# Fitting a nanobody to acylphosphatase

We begin with a nanobody that lies across the strands of its target, an acylphosphatase from Pneumocystis, touching it with framework and CDR loops alike.

Here is the target: MTKKRVYFEVFGKVQGVYFRNYIVEKAKSLSIVGWCRNTANGSVEIEAEGTEQDLDVFKKWLQYEGSPLSRVDNIIAKEISVINNEESMVRLKTLK

And here is the starting design: EVQLVESGGGLVQAGGSLRLSCVASGITFSLNKMAWYRQPPGNERDWVATIFDDDTFYADSVKGRFTVSRDNAKNTLYLQMNSLEPEDTATYYCWDHERDIWGQGTLVTVSS

The predicted pose of the binder on its target:
């Protein structure tokens, strides 16, 4: 129903383990749009936009599942303003 | 040019407290997303705390003991560290997410 947008930052063993590929596929299954990228500091950032219910499922997946080789140690989640102009979850180039 | 300078480190007994400061120069008001990281001797740099706008976030290992805050009038980020443990021994760095710049670090040593 009502769309929300959430910023996530995920810490742990989350780079070099295909995590962003799994994020794209999980987001697709939940009709979540936005972007994800690796940071220079070893974390993964995500902006995810969808329904509150789907974002709750997505957050739990980030916390407790992730990719098979990943280990999530900590997660930030912060609601931010909806932008409503995206059609899919995409991987962005790593910030330098 | 933008620079971050940490201070306030030192030697402290377990159970004690320290307050770290990180002063930003060369920028006027861009402290919207800042973080503290720490590097224990011989180990990788670990995330400690983030301030993002008015919200604060903490690693599980420091939650309830550490508080991050900022004073925009002074362009300063703070880390209040209470109930310090020997495992908190590390060089502490502040980081500006937007500009991807680090300070030089300040050493905290917690003795048992």

Numbering runs sequentially along each chain, not by an antibody scheme. In the binder's CDR2, T50, F52 and F57 cover a patch formed by target Y7, I76 and K78, while D55 pairs with that lysine. Binder K33 reaches target Y7, E9 and E45, and binder H97 also meets E45. Binder W47 rests on target F11, N74 and I76, and binder Y37, W95 and W102 gather around target N41.

Nothing here is measured: a model predicts each structure, and its score for the interface gives each outcome. Every trial edits the best design so far, which we'll call the working design.

## 1. T50I

We swap T50, which rests against target I76, for isoleucine. The modelled interaction gets much weaker, and the binder has no reliable placement. Although its neighbour is hydrophobic, this position may need threonine's size or hydroxyl.

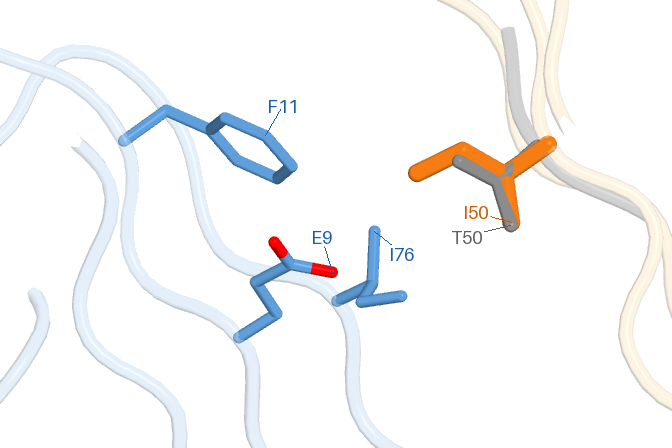
T50I, with the old side chain gray, the new one orange, and target E9, F11 and I76 blue. Here and below, any dashes link polar atoms that lie close in one sampled model; only those that persist from model to model count as bonds in the text.

## 2. D55A/F57L

D55 forms a salt bridge with target K78, and F57 lies over target I76 and K78. Changing them to alanine and leucine is predicted to diminish binding sharply. No dependable pose emerges. Losing the charge, the ring or both could be responsible.

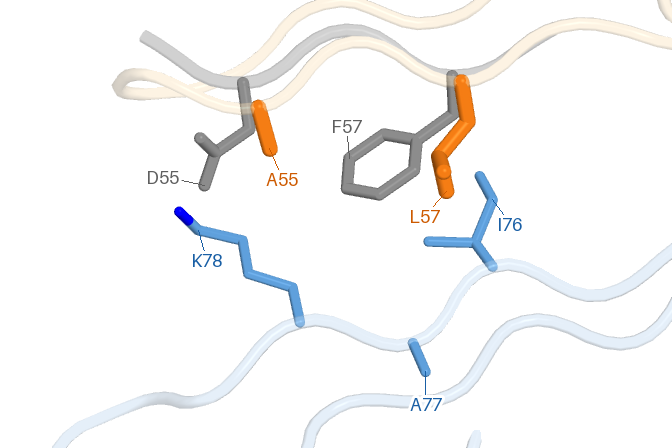
D55A/F57L laid onto the earlier pose, beside target I76, A77 and K78.

## 3. T50S/F52M

Now serine replaces T50, next to target I76, and methionine replaces F52, which covers target Y7 and K78. By the score, this is far inferior. The pose is uncertain, perhaps because a smaller residue and a flexible one fill the patch poorly.

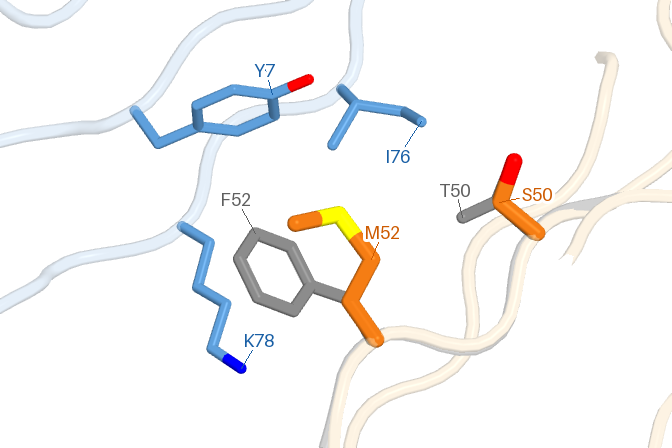
T50S/F52M with target Y7, I76 and K78.

## 4. F52Y/D100L

Here F52, on target Y7 and K78, gains a hydroxyl, while D100 in CDR3, grazing target A40 and K96, becomes leucine. Predicted binding falls steeply. With two edits and no trustworthy pose, we can't assign the cause.

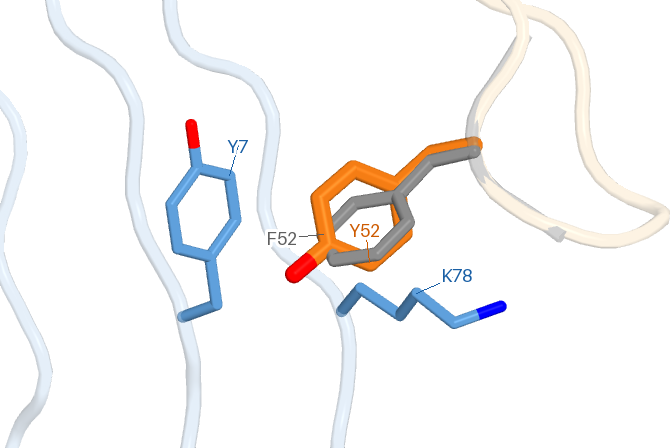
F52Y beside target Y7 and K78.

## 5. Y58H/A59D

These CDR2 residues, both only brushing target N74, become histidine and aspartate. The modelled interaction weakens. D59 hydrogen-bonds to target N74 and binder D53 settles against target K78, but binder D60 loses its backbone hydrogen bond to N74. That may be a poor exchange.

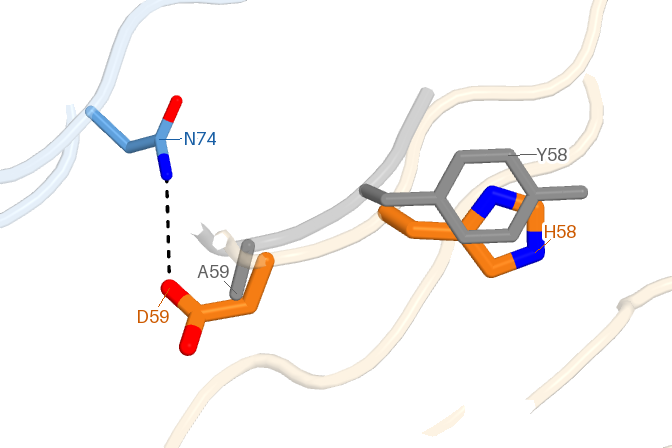
Y58H/A59D near target N74.

## 6. F57H

We put histidine in place of the phenyl ring lying across target I76 and K78. This edit is predicted to diminish binding greatly, and it leaves the pose unsettled. A smaller, more polar ring probably suits neither the isoleucine nor the lysine's hydrocarbon stem.

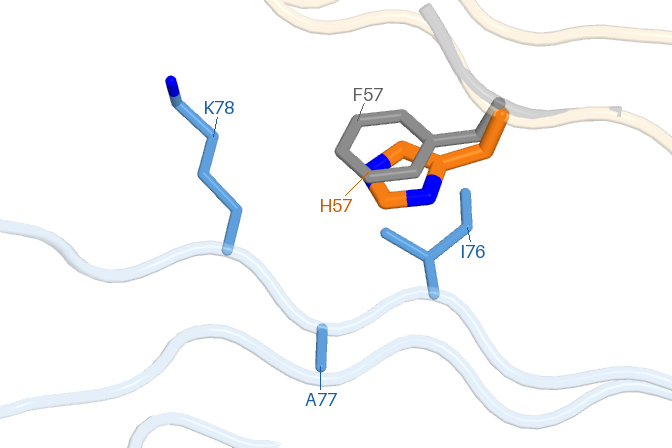
F57H overlaid on the earlier pose, with target I76, A77 and K78.

## 7. T50L/F57V

Both positions touch target I76, and F57 also touches target K78. With leucine at 50 and valine at 57, the design is much inferior by the score. It finds no convincing placement, suggesting that hydrophobicity without the matching shape is insufficient.

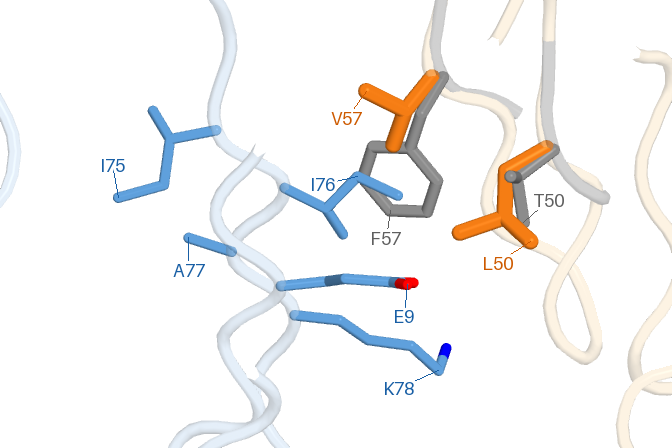
T50L/F57V on the earlier pose, with target E9, I76 and K78.

## 8. A59L/H97N

Leucine replaces A59, at the fringe of target N74, and asparagine replaces H97, the CDR3 residue hydrogen-bonded to target E45. The modelled interaction gets weaker. L59 stays peripheral, and N97 hardly reaches E45. The lost hydrogen bond is a plausible cause, though neither edit is isolated.

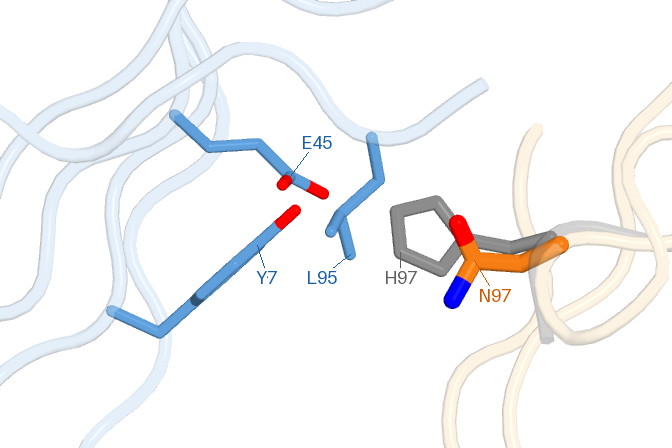
H97N with target Y7, E45 and L95.

## 9. D55W/D100L

Two aspartates turn hydrophobic: D55, paired with target K78, and D100, skimming target A40 and K96. Together the edits are predicted to diminish binding severely. There is no firm pose to inspect, but tryptophan cannot keep the salt bridge, which may contribute.

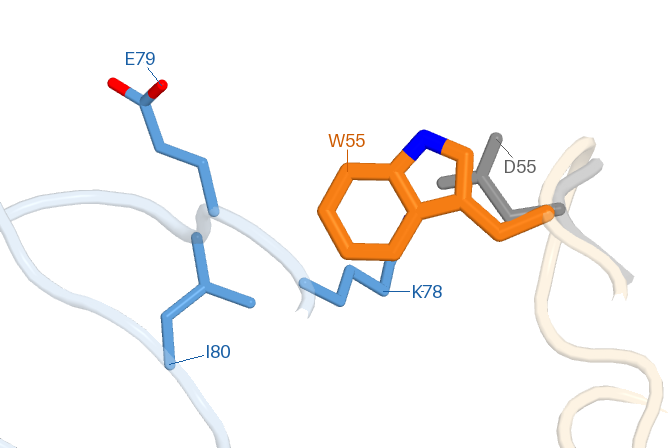
D55W placed on the earlier pose, near target K78, E79 and I80.

## 10. F57L/W95L

Leucines take over from F57, on target I76 and K78, and from CDR3's W95, on target N41. The result is far inferior by the score, and its placement is doubtful. Either site may miss its broad aromatic surface.

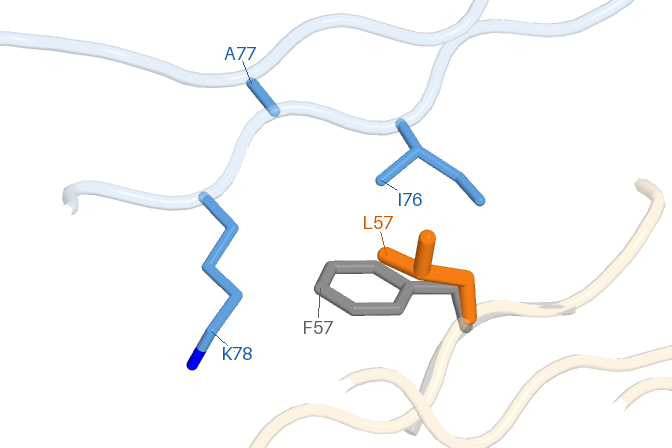
F57L superimposed on the earlier pose, with target I76, A77 and K78.

## 11. F52W

We enlarge the ring that lies against target Y7 and K78. This is predicted to boost binding, so F52W enters the working design. W52 keeps both partners, although binder K33 loses its salt bridge to target E45 and binder Y37 its packing against target N41. The broader ring presumably covers the tyrosine and the lysine stem well enough to compensate.

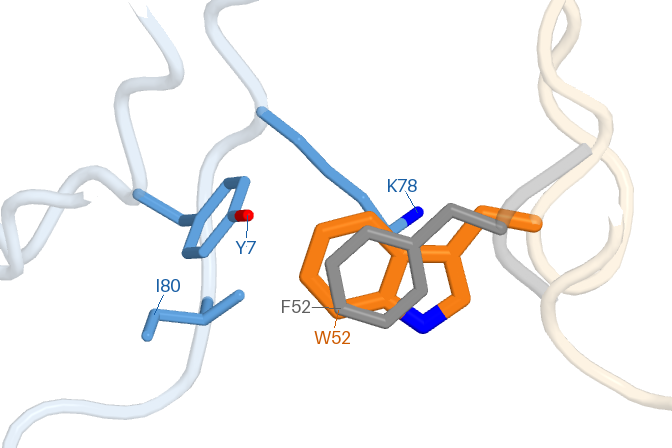
F52W with target Y7, K78 and I80.

## 12. W52Y/F57Q

Tyrosine replaces W52, on target Y7 and K78, and glutamine replaces F57, on target I76 and K78. The modelled interaction becomes far weaker, with no reliable pose. The pair probably gives up too much nonpolar surface around the lysine.

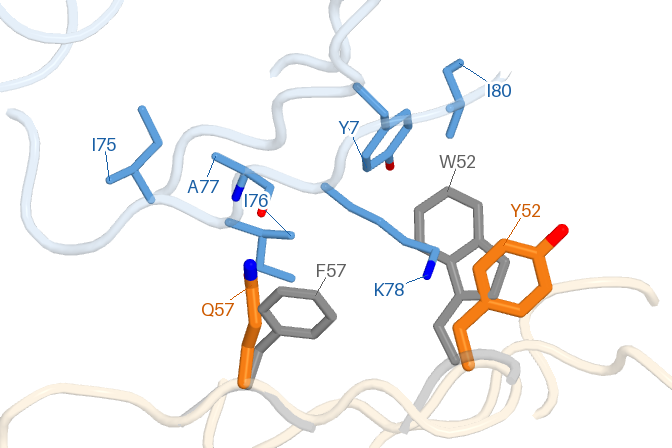
W52Y/F57Q laid onto the earlier pose, with target Y7, I76, K78 and I80.

## 13. T50Y

Back at T50, beside target I76, we try tyrosine. Predicted binding drops a long way. Yet Y50 touches I76 and both packs against and hydrogen-bonds to target E9. Binder K33 also gains a salt bridge to E9, and binder Y37 returns to target N41. These contacts don't explain the loss, though crowding is possible.

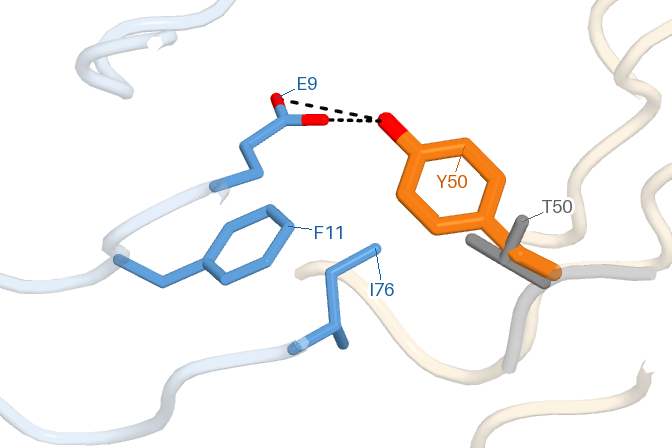
T50Y among target E9, F11 and I76.

## 14. H97L

In the working design, H97 only grazes target E45. Making it leucine leaves the design much inferior by the score. L97 has just glancing contact with target E9 and K96, and a nonpolar side chain probably sits badly among these charges.

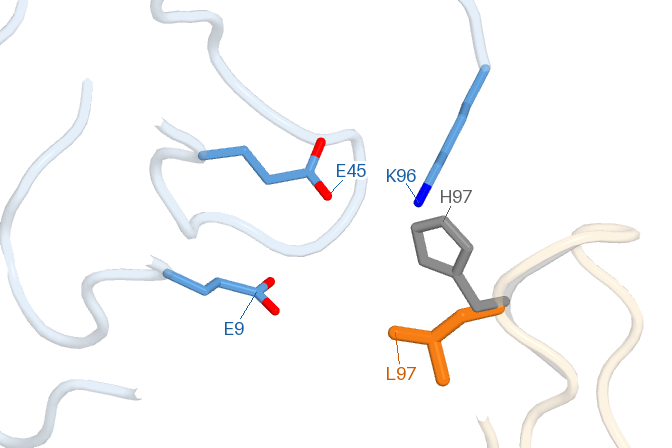
H97L with target E9, E45 and K96.

## 15. D100E

We lengthen D100, which brushes target K96, while keeping its charge. The modelled interaction is essentially unchanged, and we retain D100. E100 skims target A40, apparently too peripheral to matter. Binder K33 gains a salt bridge to target E9, and binder Y37 a hydrogen bond to target N41, without evident benefit.

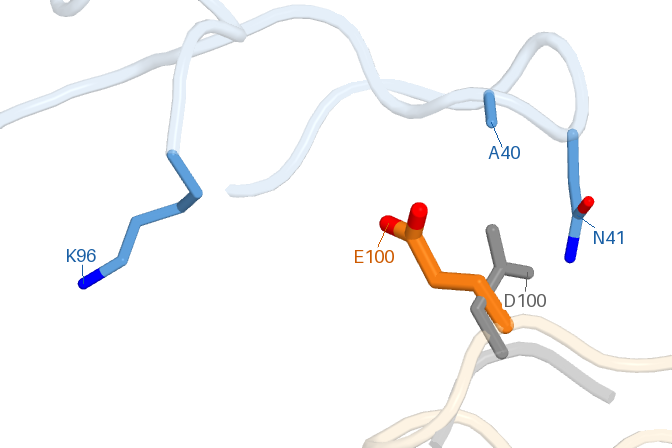
D100E near target A40, N41 and K96.

## 16. D55Y/D100Y

Tyrosines replace D55, the charge partner of target K78, and D100, at the edge of target K96. This is predicted to diminish binding heavily. Y55 leans on K78, Y100 lies against target A40, L95 and K96, and binder K33 and Y37 gain contacts with target E9 and N41, respectively. The missing salt bridge to K78 may outweigh all that, though Y100 could also be at fault.

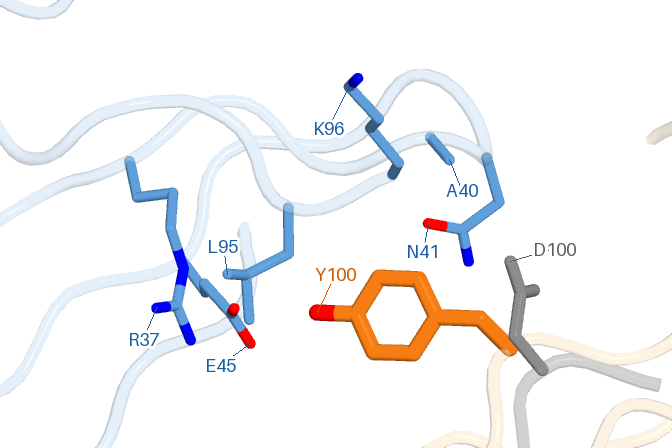
D100Y with target A40, L95, K96 and their neighbours.

## 17. W52I/D53G

Isoleucine replaces W52, over target Y7 and K78, and glycine replaces D53, which scarcely reaches K78. The modelled interaction gets much weaker, and no clear pose remains. Losing the flat ring or loosening the loop could explain it.

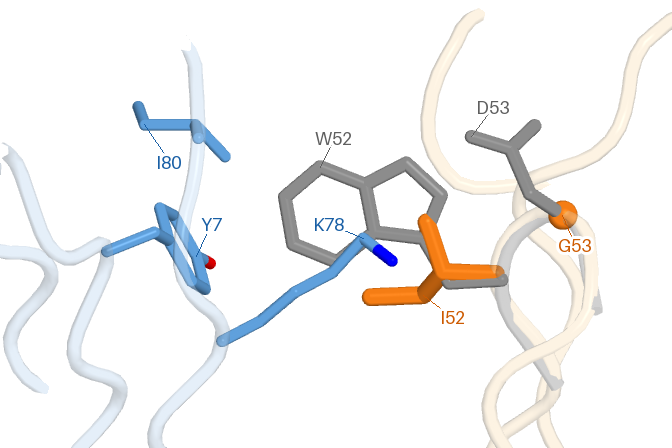
W52I/D53G on the earlier pose, beside target Y7, K78 and I80.

## 18. K33H/H97R

K33 in CDR1, hydrogen-bonded to target Y7, becomes histidine, while H97, lightly touching target E45, becomes arginine. The pair is superior by the score, and both edits join the working design. H33 has no consistent target contact, R97 forms a salt bridge with E45, and binder Y37 again rests on target N41. Arginine's reach and charge may outweigh its closeness to the positive target R37, but we can't credit either edit alone.

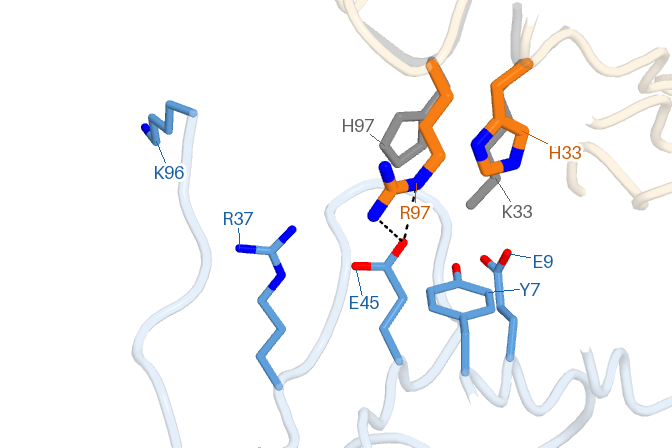
K33H/H97R with target Y7, E9, R37 and E45.

## 19. A59S

We add a hydroxyl to A59, which just brushes target N74. Predicted binding holds about level, so alanine stays. Serine makes the same faint contact, suggesting that this edge tolerates a small change.

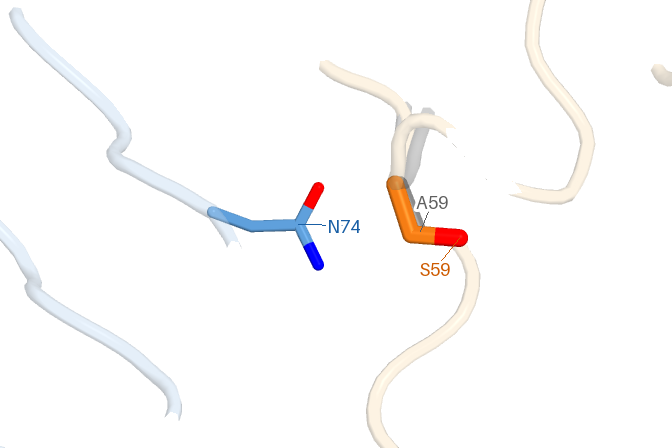
A59S beside target N74.

## What this target wants

The best design overall carries K33H/F52W/H97R. It is far superior to the start by the score, and its interface is confidently predicted.

Here is its sequence: EVQLVESGGGLVQAGGSLRLSCVASGITFSLNHMAWYRQPPGNERDWVATIWDDDTFYADSVKGRFTVSRDNAKNTLYLQMNSLEPEDTATYYCWDRERDIWGQGTLVTVSS

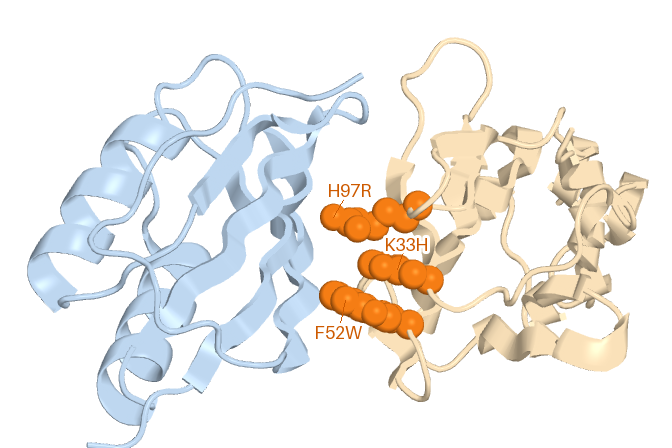
The final complex, with the target pale blue, the binder pale orange, and side chains that differ from the start as orange spheres.

The predictions favor broad, largely nonpolar rings over the target's strands. Tryptophan at binder position 52, the one gain traced to a single edit, covers target Y7, K78 and, in the final complex, I80. Phenylalanine at 57 covers target I76 and K78, with a compact threonine at 50 beside I76.

They also favor complementary charges: aspartate at 55 for target K78, and arginine at 97 for target E45, accompanied by histidine at 33. Those preferences rest on paired edits. The framework, never edited here, supplies the rest: W47 on target F11, N74 and I76, D60 with its backbone hydrogen bond to N74, and Y37 and W102 on target N41.

What should we avoid? The predictions argue against bulk at 50, smaller or more polar residues at 57, leucine at 97 and, less certainly, giving up the ring at 52 or the acid at 55. Conservative edits at 59 and 100 make little difference. And we should be wary of adding contacts for their own sake, since a design can touch more of this target and still be predicted to bind it less well.